# Shaping a minibinder for a DUF2911 protein

The target is a DUF2911 domain-containing protein from Bacteroidota: MKKIFVLSLIVTLFTSATLSAQDKPKEDKSKRPSPPAIAKGTTKSGTAITIDYSAPSVKGRTVGKEIAPFDGKVWRTGANEATIFEVTKDVTIDGKALPAGKYSLHSIPGALDWVWIFNKTANPAGPYEYKEAADVIRVNAKTGKAKSFVEKMTFTIDKSGKVVLEWGDISVPFNVK

The starting binder has 75 residues: SLIKKIILEELNKFDGDPYQPQDIEIDFYDSLEDLIENHPYFKEYINGDKKKLKEVKKLGKKELKKFLKRIRKRR

Backbone model:
């Protein structure tokens, strides 16, 4: 037999497989523990509102403590990629102007007051990065209580333009007009 | 243990920008759930045993708390 030896291939093939490899195939996001979710609504005036997010579950933790802590820090308001908020017309969010377009939606969770942050850096495919300098508006909301426990974080949008986030025992709105 | 070592390696991926401490917890628990379901060593160790599953989740929670405490002190 000639001198062709497979021995040199062993080192490269079996040591660099798989989970986090840079050549990783396209991920099936629906199988994530915090899968993608979408909330859609159209107001009576014809403004379409879309929120694209990854929906984490409580899983025996406490909203405001282990998750979404009430610590005055900006939170991505979801899991994985940035939460993306889109409106098709110029609107106001609780009286503050927001031009039509896409925004990342961040928040500062709180037990009594919750801050909604609409930020112009809206890149759902890229690495997550929040920069305060890109904030367009911030609006305050009162932190409310959900009517019943909500295991998987859920945004809802009604025809009046009211948007509500519910997760655990927490219910937090903002109004699009 | 090897379980603990792998958990610490996953946590270390969150050490640095752009990760804020308050964003790490959810994504780490997602990573831990993926390890439990898909990592050969986790699957072999747990092997459907509910007590071992609880042990691994408890260990992950413990190490996450230590990690977040260290990160917050540095910032």
């Amino acid at each position: 037999m000639k001198k062709i030896f497979v021995l040199s291939l062993i080192v490269t093939l079996f040591t660099s497989a798989t989970l986090s490899a840079q050549d990783k195939p396209k991920e099936d996001k629906s199988k994530r523990p915090s899968p993608p979710a979408i909330a859609k609504g159209t107001t009576k005036s014809g403004t379409a509102i879309t929120i694209d997010y990854s929906a984490p579950s409580v899983k025996g933790r406490t909203v405001g403590k282990e998750i979404a802590p009430f610590d005055g820090k900006v939170w991505r308001t979801g899991a994985n990629e940035a939460t993306i908020f889109e409106v098709t017309k110029d609107v106001t969010i609780d009286g503050k102007a927001l031009p039509a377009g896409k925004y990342s939606l961040h928040s500062i969770p709180g037990a009594l007051d919750w801050v909604w942050i609409f930020n112009k850096t809206a890149n759902p495919a890229g690495p997550y990065e929040y920069k305060e300098a890109a904030d367009v508006i911030r609006v305050n909301a009162k932190t409310g209580k959900a009517k019943s426990f909500v295991e998987k974080m859920t945004f809802t949008i009604d025809k009046s333009g009211k948007v509500v986030l519910e997760w655990g025992d927490i219910s937090v709105p903002f109004n699009v007009k | 243990s090897l379980i603990k070592k792998i958990i610490l390696e996953e946590l270390n991926k969150f050490d640095g920008d752009p990760y804020q401490p308050q964003d790490i917890e959810i994504d780490f628990y997602d990573s831990l759930e993926d390890l439990i379901e898909n990592h050969p060593y986790f699957k072999e160790y747990i092997n459907g045993d509910k007590k071992k599953l609880k042990e691994v989740k408890k260990l992950g929670k413990k190490e996450l708390k230590k990690f977040l405490k260290r990160i917050r002190k540095r910032r």

The site consists mostly of target loops, plus Trp167 on a strand. It mixes nonpolar residues such as Pro56, Ile67 and Trp75 with charged ones such as Lys59, Arg61, Glu66, Lys73 and Arg76. The binder meets it mainly with helix 2 and the preceding loop.

All structures and binding effects here are computed, and none has been measured. Each design is made from, and compared with, the current lead, initially the starting binder. Swaps always name binder residues.

## Helix 2 and the loop before it

What does Gln22Asn do, given that the glutamine lies against target Pro69, Lys73 and Val74 and hydrogen-bonds to the Val74 backbone?

Result: The design is predicted to bind much more weakly, and it cannot be placed reliably on the target. Asparagine keeps the amide but may be too short to reach the same partners.

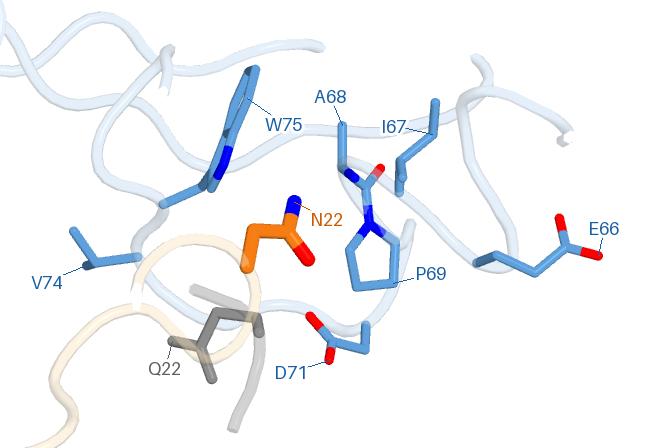
Gln22Asn, overlaid on the earlier pose near target Pro69 and Val74, with the old side chain gray, the new one orange and target residues blue. Only one of the repeated predictions is pictured each time, with dashes for its possible hydrogen bonds; the text follows the consensus of the predictions, so the two can differ.

Binder Asp30 touches target Pro33 and hydrogen-bonds to Ser34. What follows from Asp30Asn?

Result: Predicted binding is greatly reduced, with no dependable bound structure. The side chains are similar in size, so charge or hydrogen-bonding pattern probably matters.

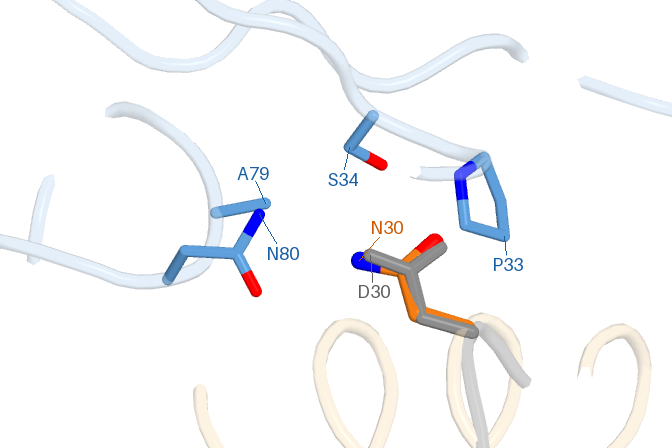
Asp30Asn, overlaid on the earlier pose near target Pro33 and Ser34.

Binder Pro18 rests on target Tyr128 and Glu129, while binder Ile26 sits among target Pro56, Ile67, Trp75, Ala79 and Trp167. How does Pro18Phe/Ile26Trp fare?

Result: The modelled interface deteriorates sharply, and the binder's position becomes uncertain. Tryptophan may overfill the nonpolar pocket, though the swaps' effects cannot be separated.

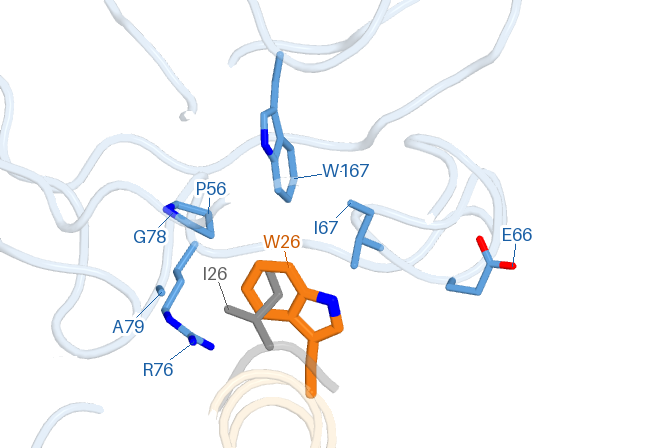
Ile26Trp among target Pro56, Ile67, Ala79 and Trp167.

## The acidic side chains of helix 2

Binder Glu33 touches target Pro33 and forms a salt bridge with Lys59. What happens with Glu33Asn?

Result: This design is predicted to bind far more weakly. No clear docking arrangement emerges, plausibly because a neutral amide cannot sustain the salt bridge.

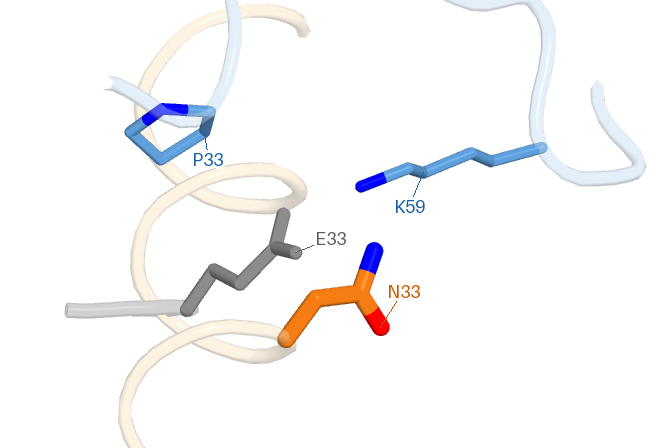
Glu33Asn beside target Pro33 and Lys59.

Binder Asp27 makes a salt bridge with target Arg76 and a hydrogen bond to the Asn80 backbone. What is the effect of Asp27His?

Result: Predicted binding is strongly reduced, leaving the complex poorly defined. A bulkier, mostly neutral ring is probably a poor partner for arginine.

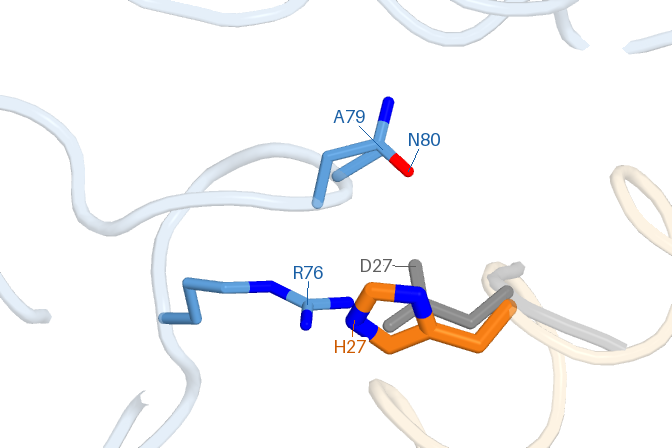
Asp27His, overlaid on the earlier pose near target Arg76 and Asn80.

How does Asp27Glu behave at the same spot, beside target Arg76 and Asn80?

Result: The modelled interface again deteriorates severely, with no trustworthy placement. Glutamate keeps the charge but adds a methylene, suggesting that the carboxylate must be precisely positioned.

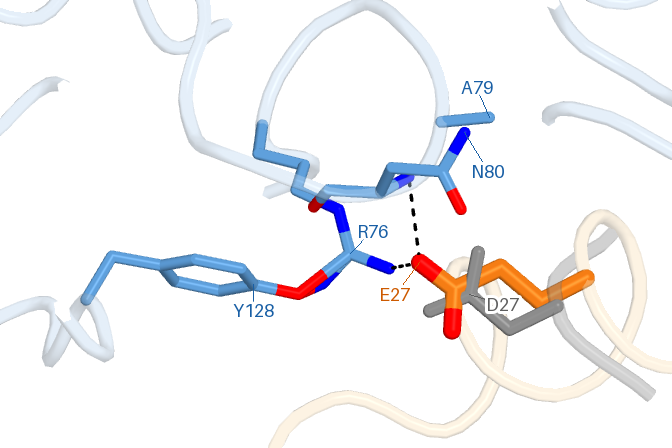
Asp27Glu beside target Arg76, Ala79 and Asn80.

What if Glu33Ile replaces the glutamate that meets target Pro33 and Lys59?

Result: Predicted binding is reduced, though less drastically than with asparagine. The new contacts are uncertain, but losing the negative charge is a likely shared cost.

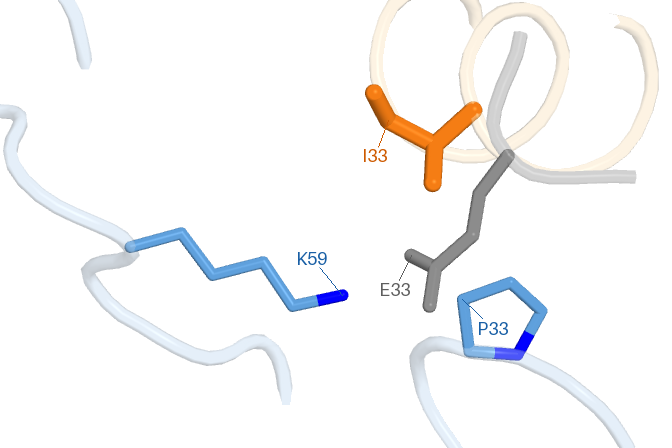
Glu33Ile, overlaid on the earlier pose near target Pro33 and Lys59.

Binder Asp23 lies against target Arg76, with hydrogen bonds involving each residue's backbone, and binder Tyr29 leans on target Arg61. What does Asp23Glu/Tyr29Met do?

Result: The design is predicted to bind more weakly and has no settled orientation. Either the longer acid or the missing aromatic ring could be responsible.

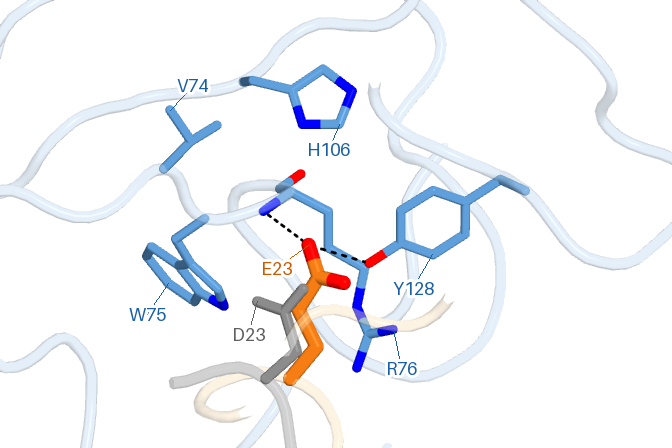
Asp23Glu near target Val74, Trp75 and Arg76.

Binder Gln22 meets target Pro69, Lys73 and Val74, and binder Glu25 touches target Glu66. How does Gln22His/Glu25Asp compare?

Result: The modelled interface deteriorates, and its contacts cannot be read reliably. Histidine may fail to mimic glutamine's flexible amide, but the shortened acid could also contribute.

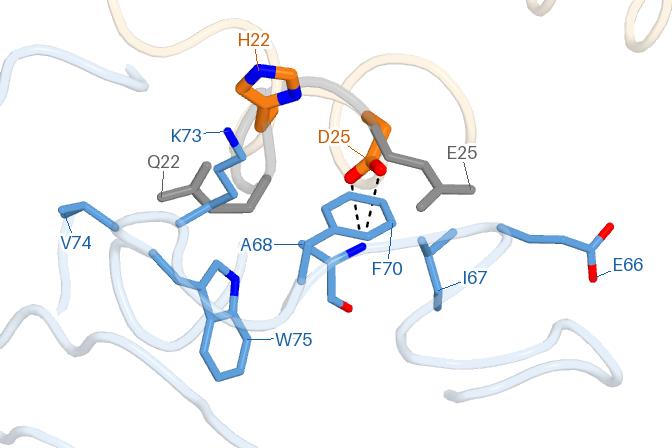
Gln22His/Glu25Asp near target Glu66, Lys73 and Val74.

What comes of Asp27Glu/Glu33Gly, which changes the binder's salt-bridge partners for target Arg76 and Lys59?

Result: Predicted binding is heavily reduced, without a convincing complex. Asp27Glu alone already causes a large drop, so glycine's share is unknown.

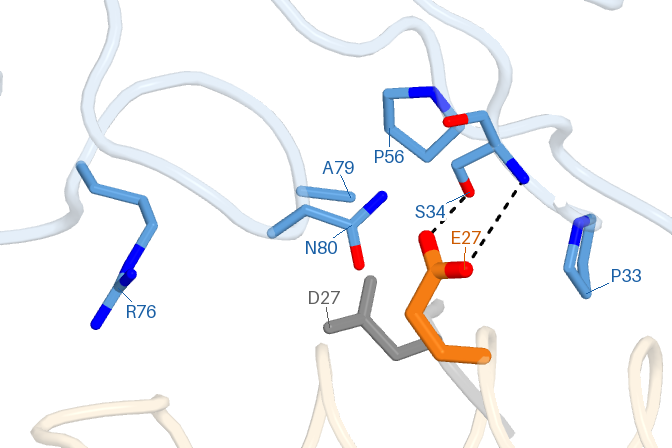
Asp27Glu with target Pro56, Arg76, Ala79 and Asn80.

What about Glu33Asp, which shortens the acid beside target Pro33 and Lys59?

Result: The design is predicted to bind more tightly and becomes the current lead. The binder shifts, with Asp33 resting against target Lys59 and forming a salt bridge with Arg61. Binder Tyr19, Gln20 and Tyr29 gain contacts with target Pro127, Tyr130 and Glu66, respectively, while binder Glu25 leaves Glu66. The shorter acid seems to preserve attraction to this basic patch while allowing a better overall fit.

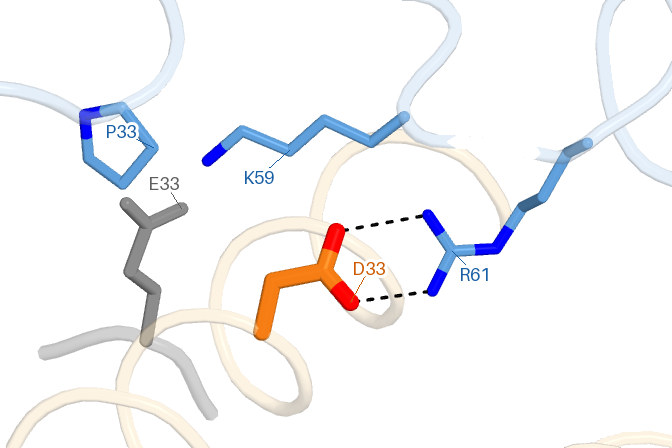
Glu33Asp beside target Pro33, Lys59 and Arg61.

With Glu33Asp carried forward, what does Asp27Glu do to the residue facing target Arg76 and Asn80?

Result: Predicted binding is once more greatly reduced, and the binder's placement is unresolved. The shifted interface apparently still needs aspartate's shorter reach here.

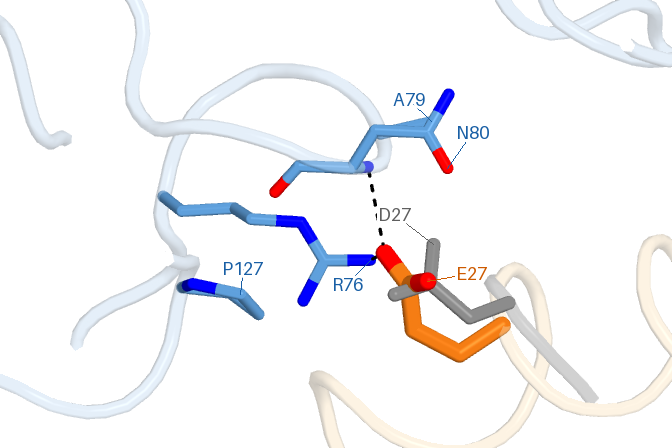
Asp27Glu near target Arg76, Asn80 and Pro127.

## Around the start of helix 2

Binder Pro21 has no consistent contact with the target. What happens with Pro21Glu?

Result: The modelled interface improves, and this design takes over as the current lead. Glu21 lies against target Lys73 and forms a salt bridge, a likely source of the gain. Binder Gln22 also trades its contacts with target Val74 for Ala68 and Pro69, hydrogen-bonding to the Pro69 backbone.

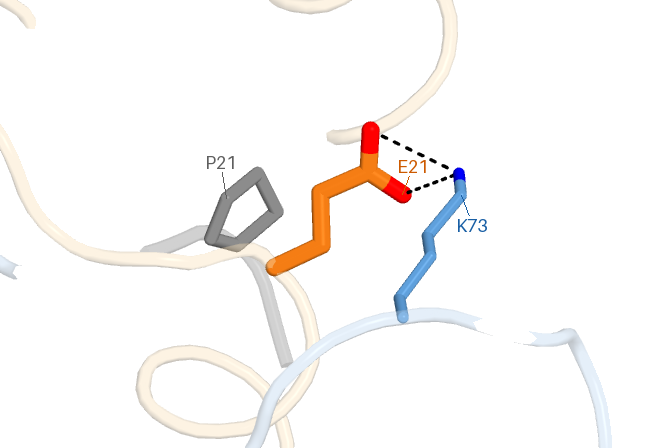
Pro21Glu beside target Lys73.

Binder Lys13, in helix 1, makes no lasting target contact, whereas binder Asp23 touches and hydrogen-bonds to target Arg76. How does Lys13Arg/Asp23Glu fare?

Result: This design is predicted to bind much more weakly. Arg13 finds no regular partner and Glu23 keeps the Arg76 interactions, so local contacts do not explain the drop. The binder shifts, however, and its Asp17 and Tyr19 lose target Pro127. The longer acid may displace the loop, though neither swap is tested alone.

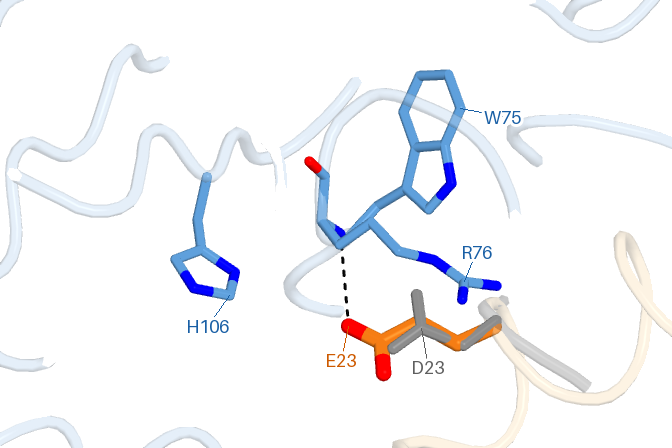
Asp23Glu near target Trp75, Arg76 and His106.

In the current lead, binder Pro18 touches target Glu129. What does Pro18Lys change?

Result: Predicted binding is essentially unchanged, so the current lead stays. Lys18 only grazes target Tyr128 and Glu129, forming no salt bridge, and binder Asp17 loses target Pro127. A nearby opposite charge seems insufficient by itself.

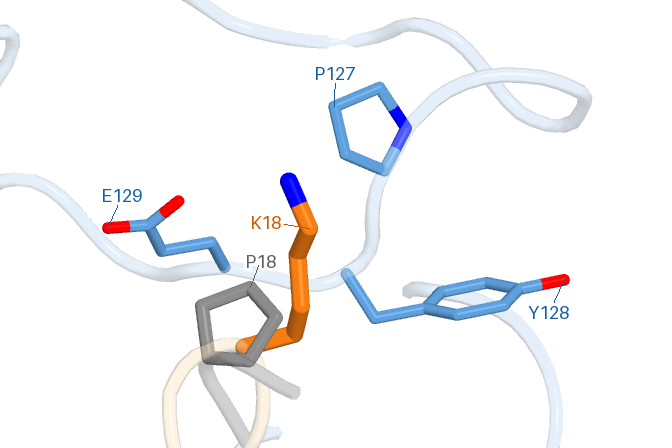
Pro18Lys near target Pro127, Tyr128 and Glu129.

Binder Glu25 now rests on target Pro69, with binder Pro18 still against target Glu129. What follows from Pro18Lys/Glu25Ile?

Result: Predicted binding is improved, and both swaps enter the current lead. Ile25 nestles against target Ile67 and Pro69, while Lys18 touches Glu129. Binder Gln22 regains target Val74, although binder Asp17 loses Pro127 and binder Glu21 approaches the like-charged target Asp71. Since Pro18Lys alone makes little difference, the gain probably comes from matching isoleucine to a nonpolar patch.

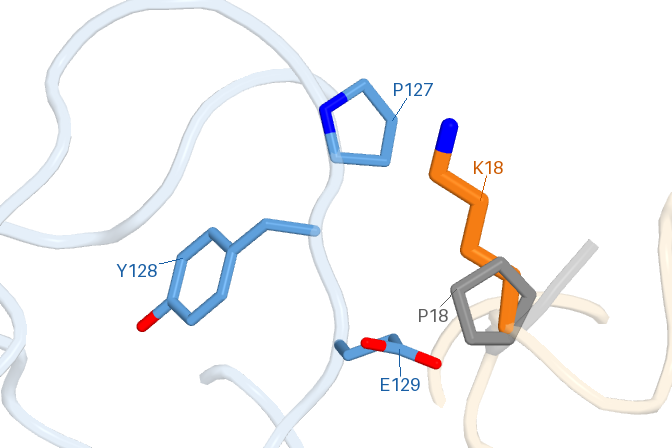
Pro18Lys, from the paired swap, near target Pro127, Tyr128 and Glu129.

## The nonpolar pocket and its rim

Binder Ile26 contacts target Pro56, Ile67, Trp75, Ala79 and Trp167, and binder Asp30 meets target Pro33 and Ser34. What does Ile26Val/Asp30Glu do?

Result: The modelled interface deteriorates greatly. Val26 no longer reaches Ile67 or Trp167, while Glu30 hydrogen-bonds to target Ser34 and Asn80. Binder Glu37 gains a salt bridge with target Lys59, but binder Gln22 and Tyr29 lose target Pro109 and Glu66, respectively. An underfilled pocket may outweigh the new polar contacts, although the longer acid could share the blame.

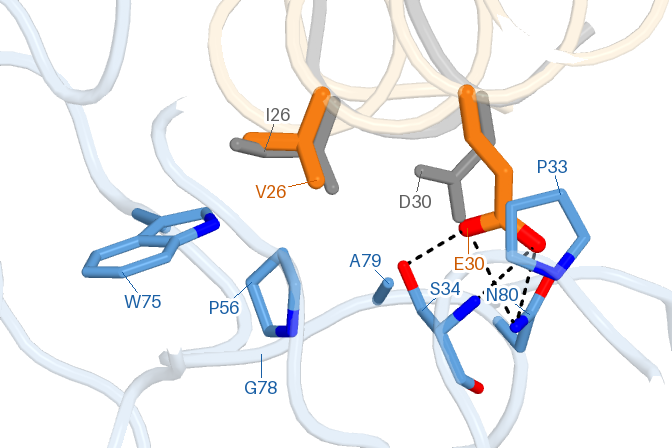
Ile26Val/Asp30Glu near target Ser34, Pro56, Trp75 and Asn80.

## What this target wants from a binder

The best design overall carries Pro18Lys/Pro21Glu/Glu25Ile/Glu33Asp and is predicted to bind far more tightly than the start, with a confidently modelled interface: SLIKKIILEELNKFDGDKYQEQDIIIDFYDSLDDLIENHPYFKEYINGDKKKLKEVKKLGKKELKKFLKRIRKRR

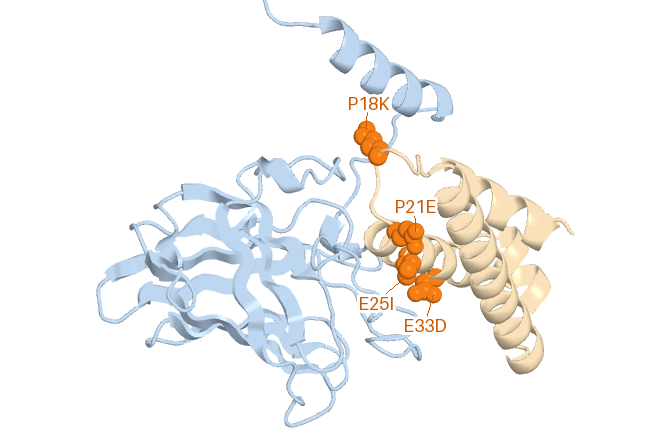
The whole final complex, with the target pale blue, the binder pale orange and side chains that differ from the start as orange spheres.

The predictions favor an interface carried by binder helix 2, with a nonpolar centre: Ile26 in the pocket lined by target Trp75 and Trp167, and Ile25 against target Ile67 and Pro69. Around it they favor short acids, with binder Asp27 at target Arg76, Asp30 at Ser34 and Asp33 at Lys59 and Arg61. Near the helix's start, glutamate at binder position 21 pairs with target Lys73, and glutamine at 22 reaches the target backbone. Binder position 18 accepts proline or lysine.

The predictions argue against neutralizing binder positions 27, 30 or 33, lengthening Asp27 or shortening Gln22. Resizing Ile26 and lengthening Asp23 also look unfavorable, though that evidence comes only from paired swaps. In these models, a side chain needs suitable reach as well as suitable charge.